Contactin-5 is a cell adhesion protein of the nervous system, and the target here is a portion of it. The site is a long loop at the start of this portion, together with the strands beside it. Our binder is a 75-residue miniprotein that meets the site with two helices.

Target sequence: MSFLVLTESVDYGPVFVQEPNDIIFPTDSDEKKVALNCEVRGNPVPNYRWLRNGTEIDLESDYRYSLIDGTFIISNPSEAKDSGHYQCLAANTFGSILSREAILQFACE

Starting binder: HLRRRIIRILIRILIRLIKQILKDKKEITQLSKQIQKDPKNRDFYQRKFDRVMRRFERTVKIAKKVESRIFALLA

Every structure and binding outcome below is a computer prediction, not a measurement. Each design changes the parent, meaning the best binder so far. Changed residues belong to the binder, and the residues they touch belong to the target.

## Design 1

On helix 2, R42 rests on target F16 and I97 and forms a salt bridge with E19. F49 covers Y12 and V15, and A63 touches L4. Is R42K with F49P and A63G a predicted upgrade?

Result: No, a large downgrade. No reliable binding pose emerges. Lysine keeps the charge, but proline and glycine both tend to destabilize helices, which may be the trouble.

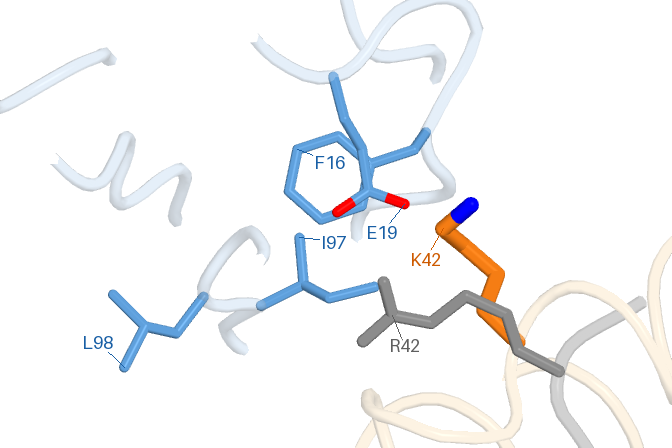
R42K overlaid on the parent's pose near target F16, E19, I97 and L98, with the old side chain gray, the new one orange and the target blue. In every panel, a dashed line is a polar contact in that particular model; some don't hold up in repeat predictions, and the text doesn't count them.

## Design 2

K25 on helix 1 hydrogen bonds to the target backbone at L6 and S9. On helix 2, K64 touches L4 and pairs with E8, while E67 hydrogen bonds to S2 and the F3 backbone. True or false: K25Q, K64R and E67D together should favor binding.

Result: False; they are predicted to disfavor it. Q25 bonds to the T7 and S9 backbone, and R64 keeps the salt bridge but leaves L4. D67 loses both hydrogen bonds, perhaps because aspartate is too short.

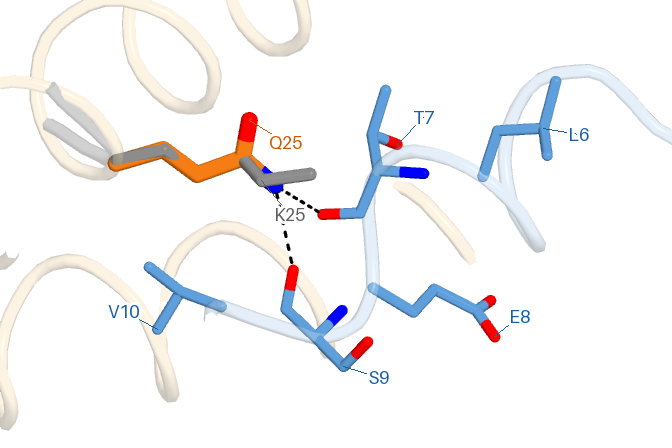
K25Q beside target L6 through V10.

## Design 3

On helix 1, I18 touches target L4, while S32 sits against Y12 and bonds to the G13 backbone. Would I regret ordering I18E with S32E?

Result: Probably; predicted binding gets worse. The binder adopts a different pose, with E18 against target M1 and L4, and E32 against target A35. The original, partly greasy surroundings may suit charged groups poorly.

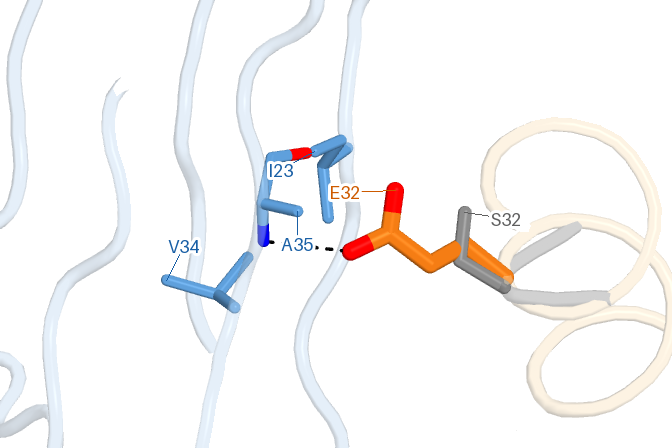
S32E near target I23, V34 and A35, with the parent overlaid on the new pose.

## Design 4

K25 holds the target's loop backbone. On helix 2, Q46 touches V15 and bonds to the F16 backbone, and A63 meets L4. Is K25D with Q46V and A63V likely to strengthen binding?

Result: No, it probably weakens it greatly. The model finds no convincing pose. One suspect is aspartate, which cannot donate lysine's hydrogen bonds and brings negative charge to an already acidic loop.

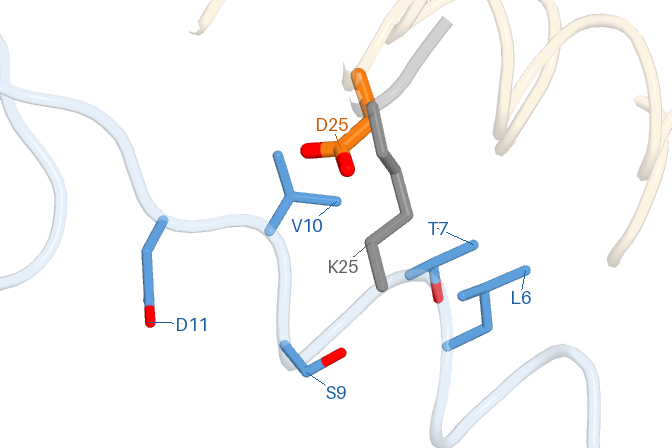
K25D near target L6, T7, S9, V10 and D11.

## Design 5

Along helix 1, I21 touches target T7, S32 meets Y12 and G13, and I35 rests on V15. Is I21L with S32A and I35S a predicted upgrade?

Result: Yes, an upgrade, and this becomes the parent. A32 still sits against Y12, but L21 and S35 only graze the target, so the contacts don't explain the gain. Alanine and leucine favor helices, which might help.

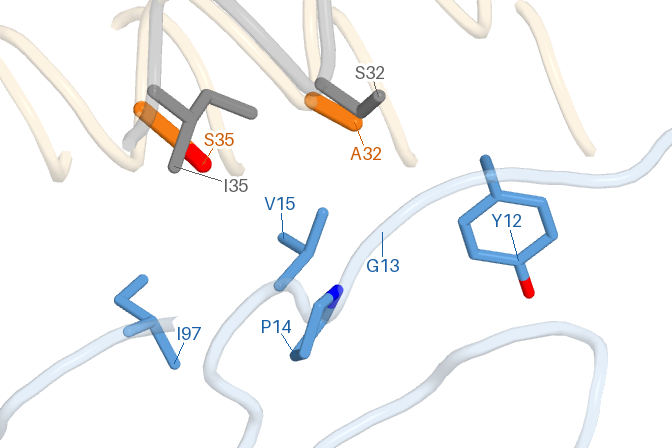
S32A and I35S beside target Y12 through V15 and I97.

## Design 6

I18 on helix 1 touches target L4. On helix 2, F49 meets Y12, V15 and R41, and E67 bonds to S2 and F3. True or false: I18L, F49L and E67K together should favor binding.

Result: False; predicted binding falls sharply. The pose shifts, L18 moves to F3 and L6, and K67 touches F3 without hydrogen bonding. L49 hardly reaches the target, suggesting that leucine cannot replace the broad aromatic ring.

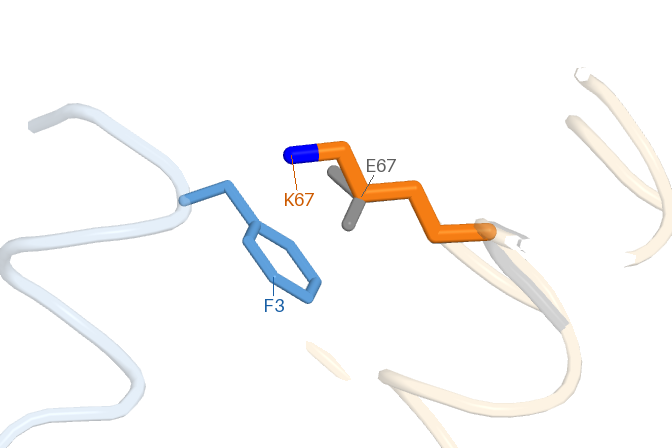
E67K beside target F3, with the parent overlaid on the new pose.

## Design 7

A32 on helix 1 sits against target Y12, while F71, late in helix 2, just brushes M1. Would I regret ordering A32P with F71W?

Result: Probably; predicted binding gets much worse. W71 gains nothing, P32 trades Y12 for G13 and V15, and binder Q36 loses its bond to the P14 backbone. Proline plausibly distorts this part of the helix.

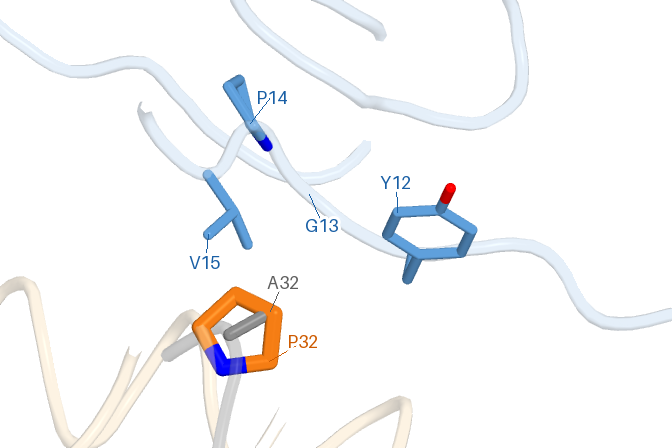
A32P beside target Y12 through V15.

## Design 8

S35 on helix 1 skims target P14, V15 and I97, and E67 on helix 2 bonds to S2 and F3. Is S35L with E67Y likely to strengthen binding?

Result: No, it probably weakens it a lot. L35 gains packing on V15, but Y67 touches S2 and L4 without either hydrogen bond, and binder R42 leaves I97. Added bulk apparently fails to repay those losses.

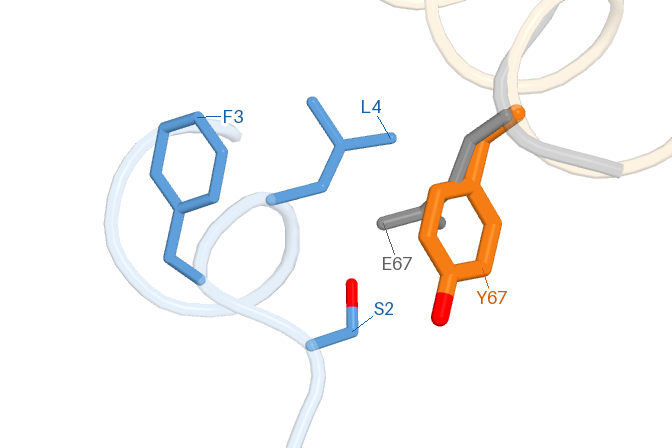
E67Y beside target S2, F3 and L4.

## Design 9

On helix 1, I18 touches target L4, while K25 bonds to the L6 and S9 backbone and lies across T7 and V10. Is I18L with K25A a predicted upgrade?

Result: No, a downgrade. L18 still reaches L4, but A25 keeps only V10. The likely cost is the lost hydrogen bonding, which a methyl group cannot supply.

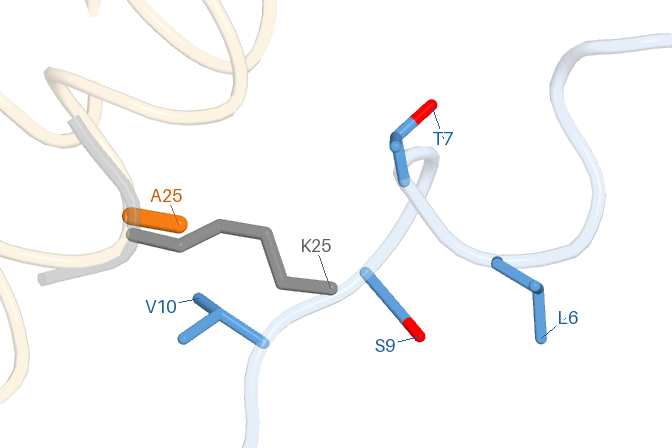
K25A near target L6, T7, S9 and V10.

## Design 10

On helix 1, L21 grazes target L4 and T7, I28 fits against V10 and Y12, and A32 meets Y12. True or false: L21V, I28L and A32G together should favor binding.

Result: False; they are predicted to disfavor it strongly. No dependable pose appears. Valine and glycine may loosen the helix, while leucine may fit the V10 and Y12 surface less well.

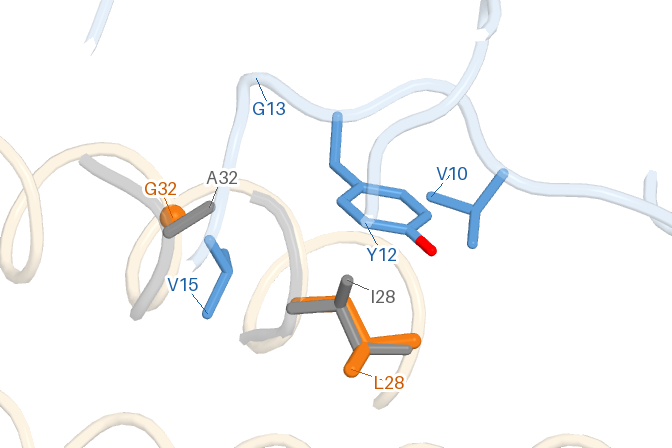
I28L and A32G near target V10, Y12, G13 and V15.

## Design 11

Further along helix 1, T29 brushes target V10 and D11, A32 meets Y12, and Q36 touches I97 and bonds to the P14 backbone. Would I regret ordering T29R, A32G and Q36R?

Result: Probably; predicted binding gets worse. R29 adds a bond to the D11 backbone and R36 adds one to G13, but G32 loses Y12. That lost packing, or glycine's flexibility, may outweigh the additions.

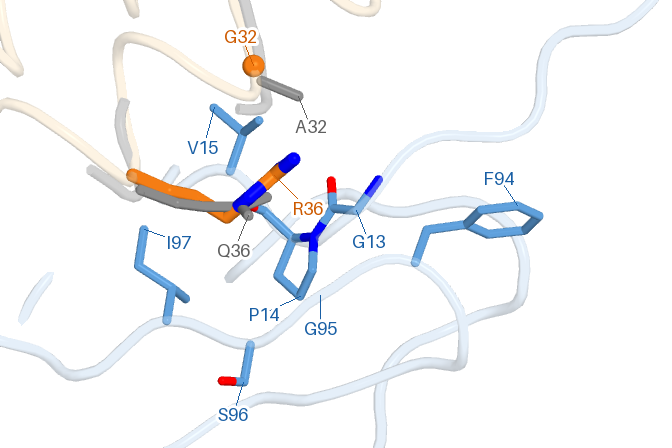
Q36R and A32G near target G13 through V15 and F94 through I97.

## Design 12

L14 on helix 1 lies just within reach of target L4, and Q36 engages P14 and I97. Is L14I with Q36N likely to strengthen binding?

Result: No, it probably weakens it considerably. I14 finds F3, and N36 bonds to the backbone of both P14 and F16. However, binder I28 and A32 both leave Y12. The shorter asparagine may pull the helix out of position.

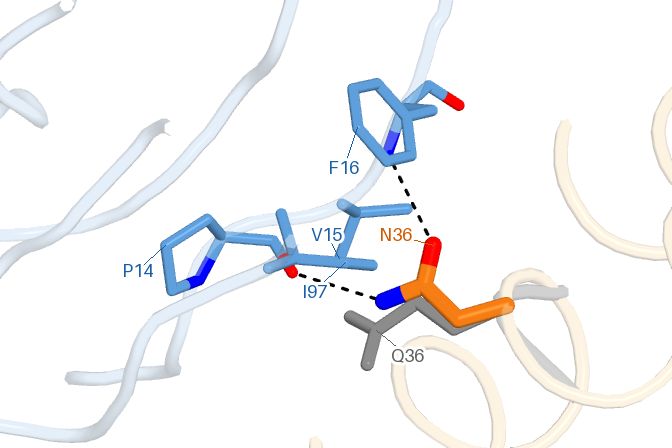
Q36N near target P14, V15, F16 and I97, with the parent overlaid on the new pose.

## Design 13

On helix 1, K25 holds the target's loop backbone and A32 meets Y12. A63 on helix 2 touches L4. Is K25N with A32I and A63L a predicted upgrade?

Result: No, a large downgrade. The binder has no trustworthy pose. Larger side chains may crowd the spots both alanines fill, and asparagine may be too short to reach the loop.

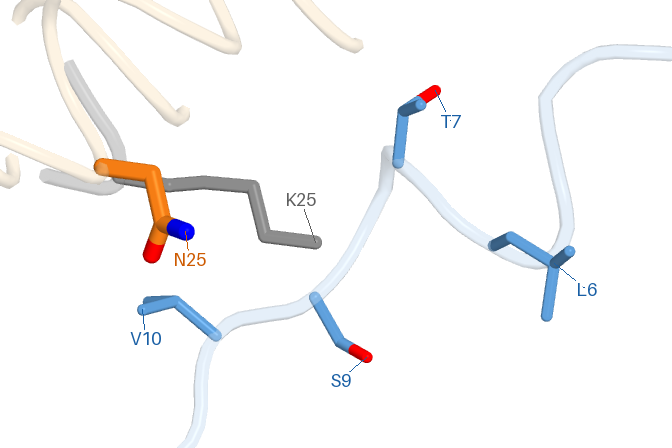
K25N overlaid on the parent's pose near target L6, T7, S9 and V10.

## Design 14

K25 on helix 1 bonds to the target backbone at L6 and S9, and Q46 on helix 2 now rests on F16. True or false: K25Q with Q46T should favor binding.

Result: True; predicted binding improves, and this becomes the parent. Q25 keeps the S9 bond and the V10 contact, while T46 settles on V15, where its methyl group may fit well. K25Q also appeared in the unsuccessful design 2, so the accompanying changes seem to matter, and neither change earns sole credit.

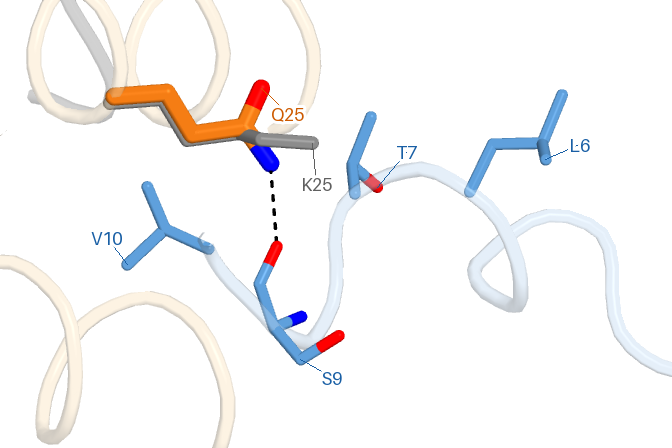
K25Q beside target L6, T7, S9 and V10.

## Design 15

On helix 2, R42 lies on target F16 and I97, pairs with E19 and bonds to the L98 backbone. M53 covers V10 and Y12, and E67 bonds to S2 and F3. Would I regret ordering R42L, M53F and E67Y?

Result: Probably; predicted binding gets far worse. No credible pose is found. Two charged anchors disappear together, a plausible cause, though the rigid F53 could also fit badly.

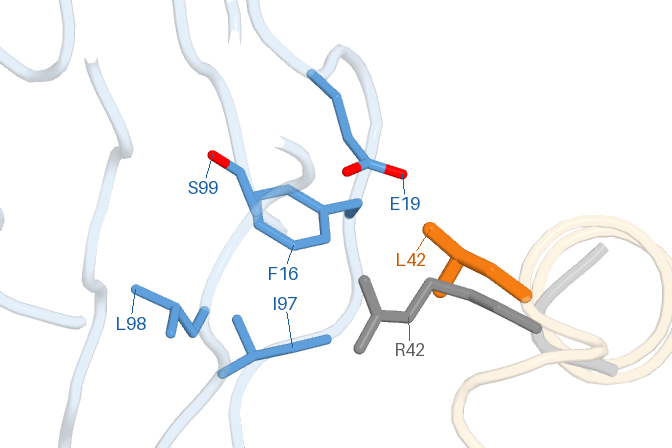
R42L overlaid on the parent's pose near target F16, E19 and I97 through S99.

## Design 16

L21 on helix 1 now touches target T7, and R42 on helix 2 engages F16, E19, I97 and L98. Is L21I with R42F likely to strengthen binding?

Result: No, it probably weakens it greatly. I21 keeps T7. F42 lies against F16, V17 and E19, but gives up I97, the salt bridge and the L98 bond. This spot seems to need arginine's polar tip as well as packing.

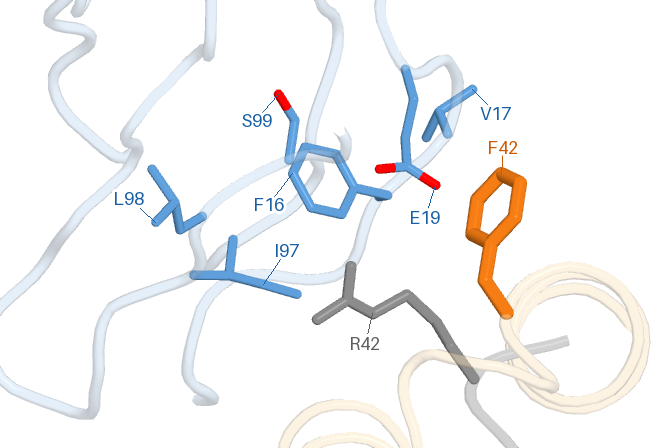
R42F near target F16, V17, E19 and I97 through S99.

## Design 17

In the middle of helix 2, F49 covers target Y12 and V15, and F56 lies along E8, S9 and V10. Is F49D with F56W a predicted upgrade?

Result: No, a large downgrade. The model cannot place the binder with confidence. Aspartate puts a charge against a hydrophobic patch, and tryptophan may be too large for its spot.

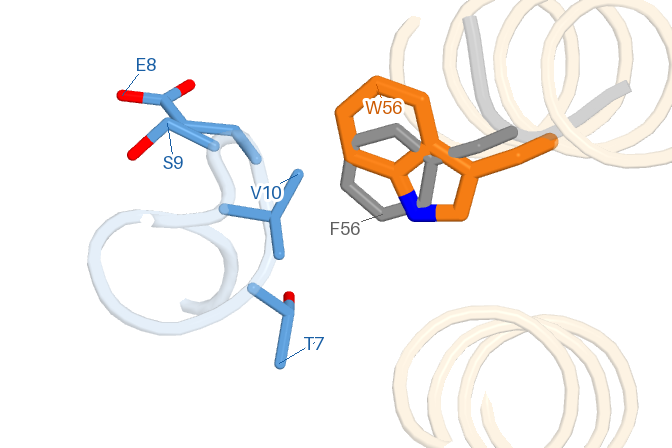
F56W overlaid on the parent's pose near target T7 through V10.

## Design 18

On helix 2, V60 touches target E8, while K64 touches L4 and forms a salt bridge with E8. True or false: V60A with K64L should favor binding.

Result: False; predicted binding drops steeply. Neither new residue keeps a stable contact, and helix 1 loses contacts with T7 and S9 too. Holding E8 may steady this whole stretch of loop.

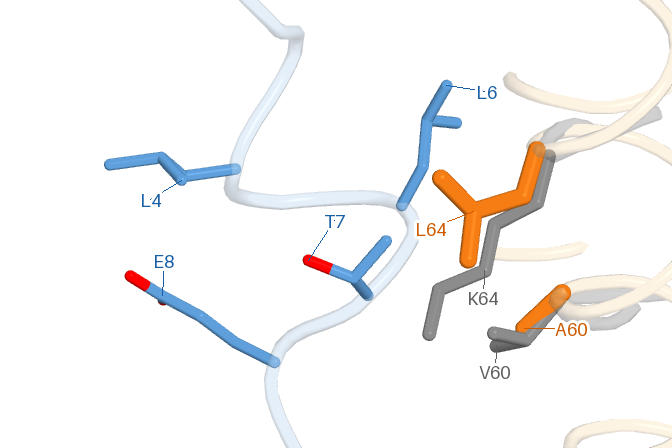
K64L and V60A near target L4, L6, T7 and E8.

## What this target wants

The best binder is design 14, carrying I21L, K25Q, S32A, I35S and Q46T. It is predicted to bind far better than the start, with a confidently modelled interface.

Final binder: HLRRRIIRILIRILIRLIKQLLKDQKEITQLAKQSQKDPKNRDFYTRKFDRVMRRFERTVKIAKKVESRIFALLA

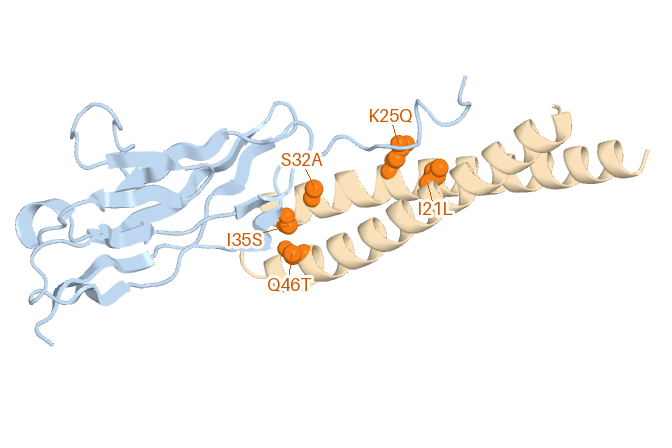
The final complex, with the target pale blue, the binder pale orange and the changed side chains as orange spheres.

Because changes came in groups, preferences at single positions are inferences. The predictions favor a hydrophobic center, with binder I28, F49, M53 and F56 covering target V10, Y12 and V15. Small side chains suit its borders: A32 against Y12, T46 against V15 and A63 against L4. Binder I18, L21 and L22 add packing on target L4 and T7.

Around that center, the predictions favor long polar side chains. Binder Q25 and Q36 bond to the loop's backbone, and E67 bonds to target S2 and F3. Binder R42 pairs with target E19, and K64, supported by V60, pairs with E8. Binder D50 and E57 both pair with target R41, though neither was varied.

The predictions discourage proline or glycine in the helices, bulk at binder positions 32 and 63, charge in the hydrophobic center, and shortening the polar anchors or replacing them with greasy groups. An extra hydrogen bond does not appear to be worth losing the fit against target Y12.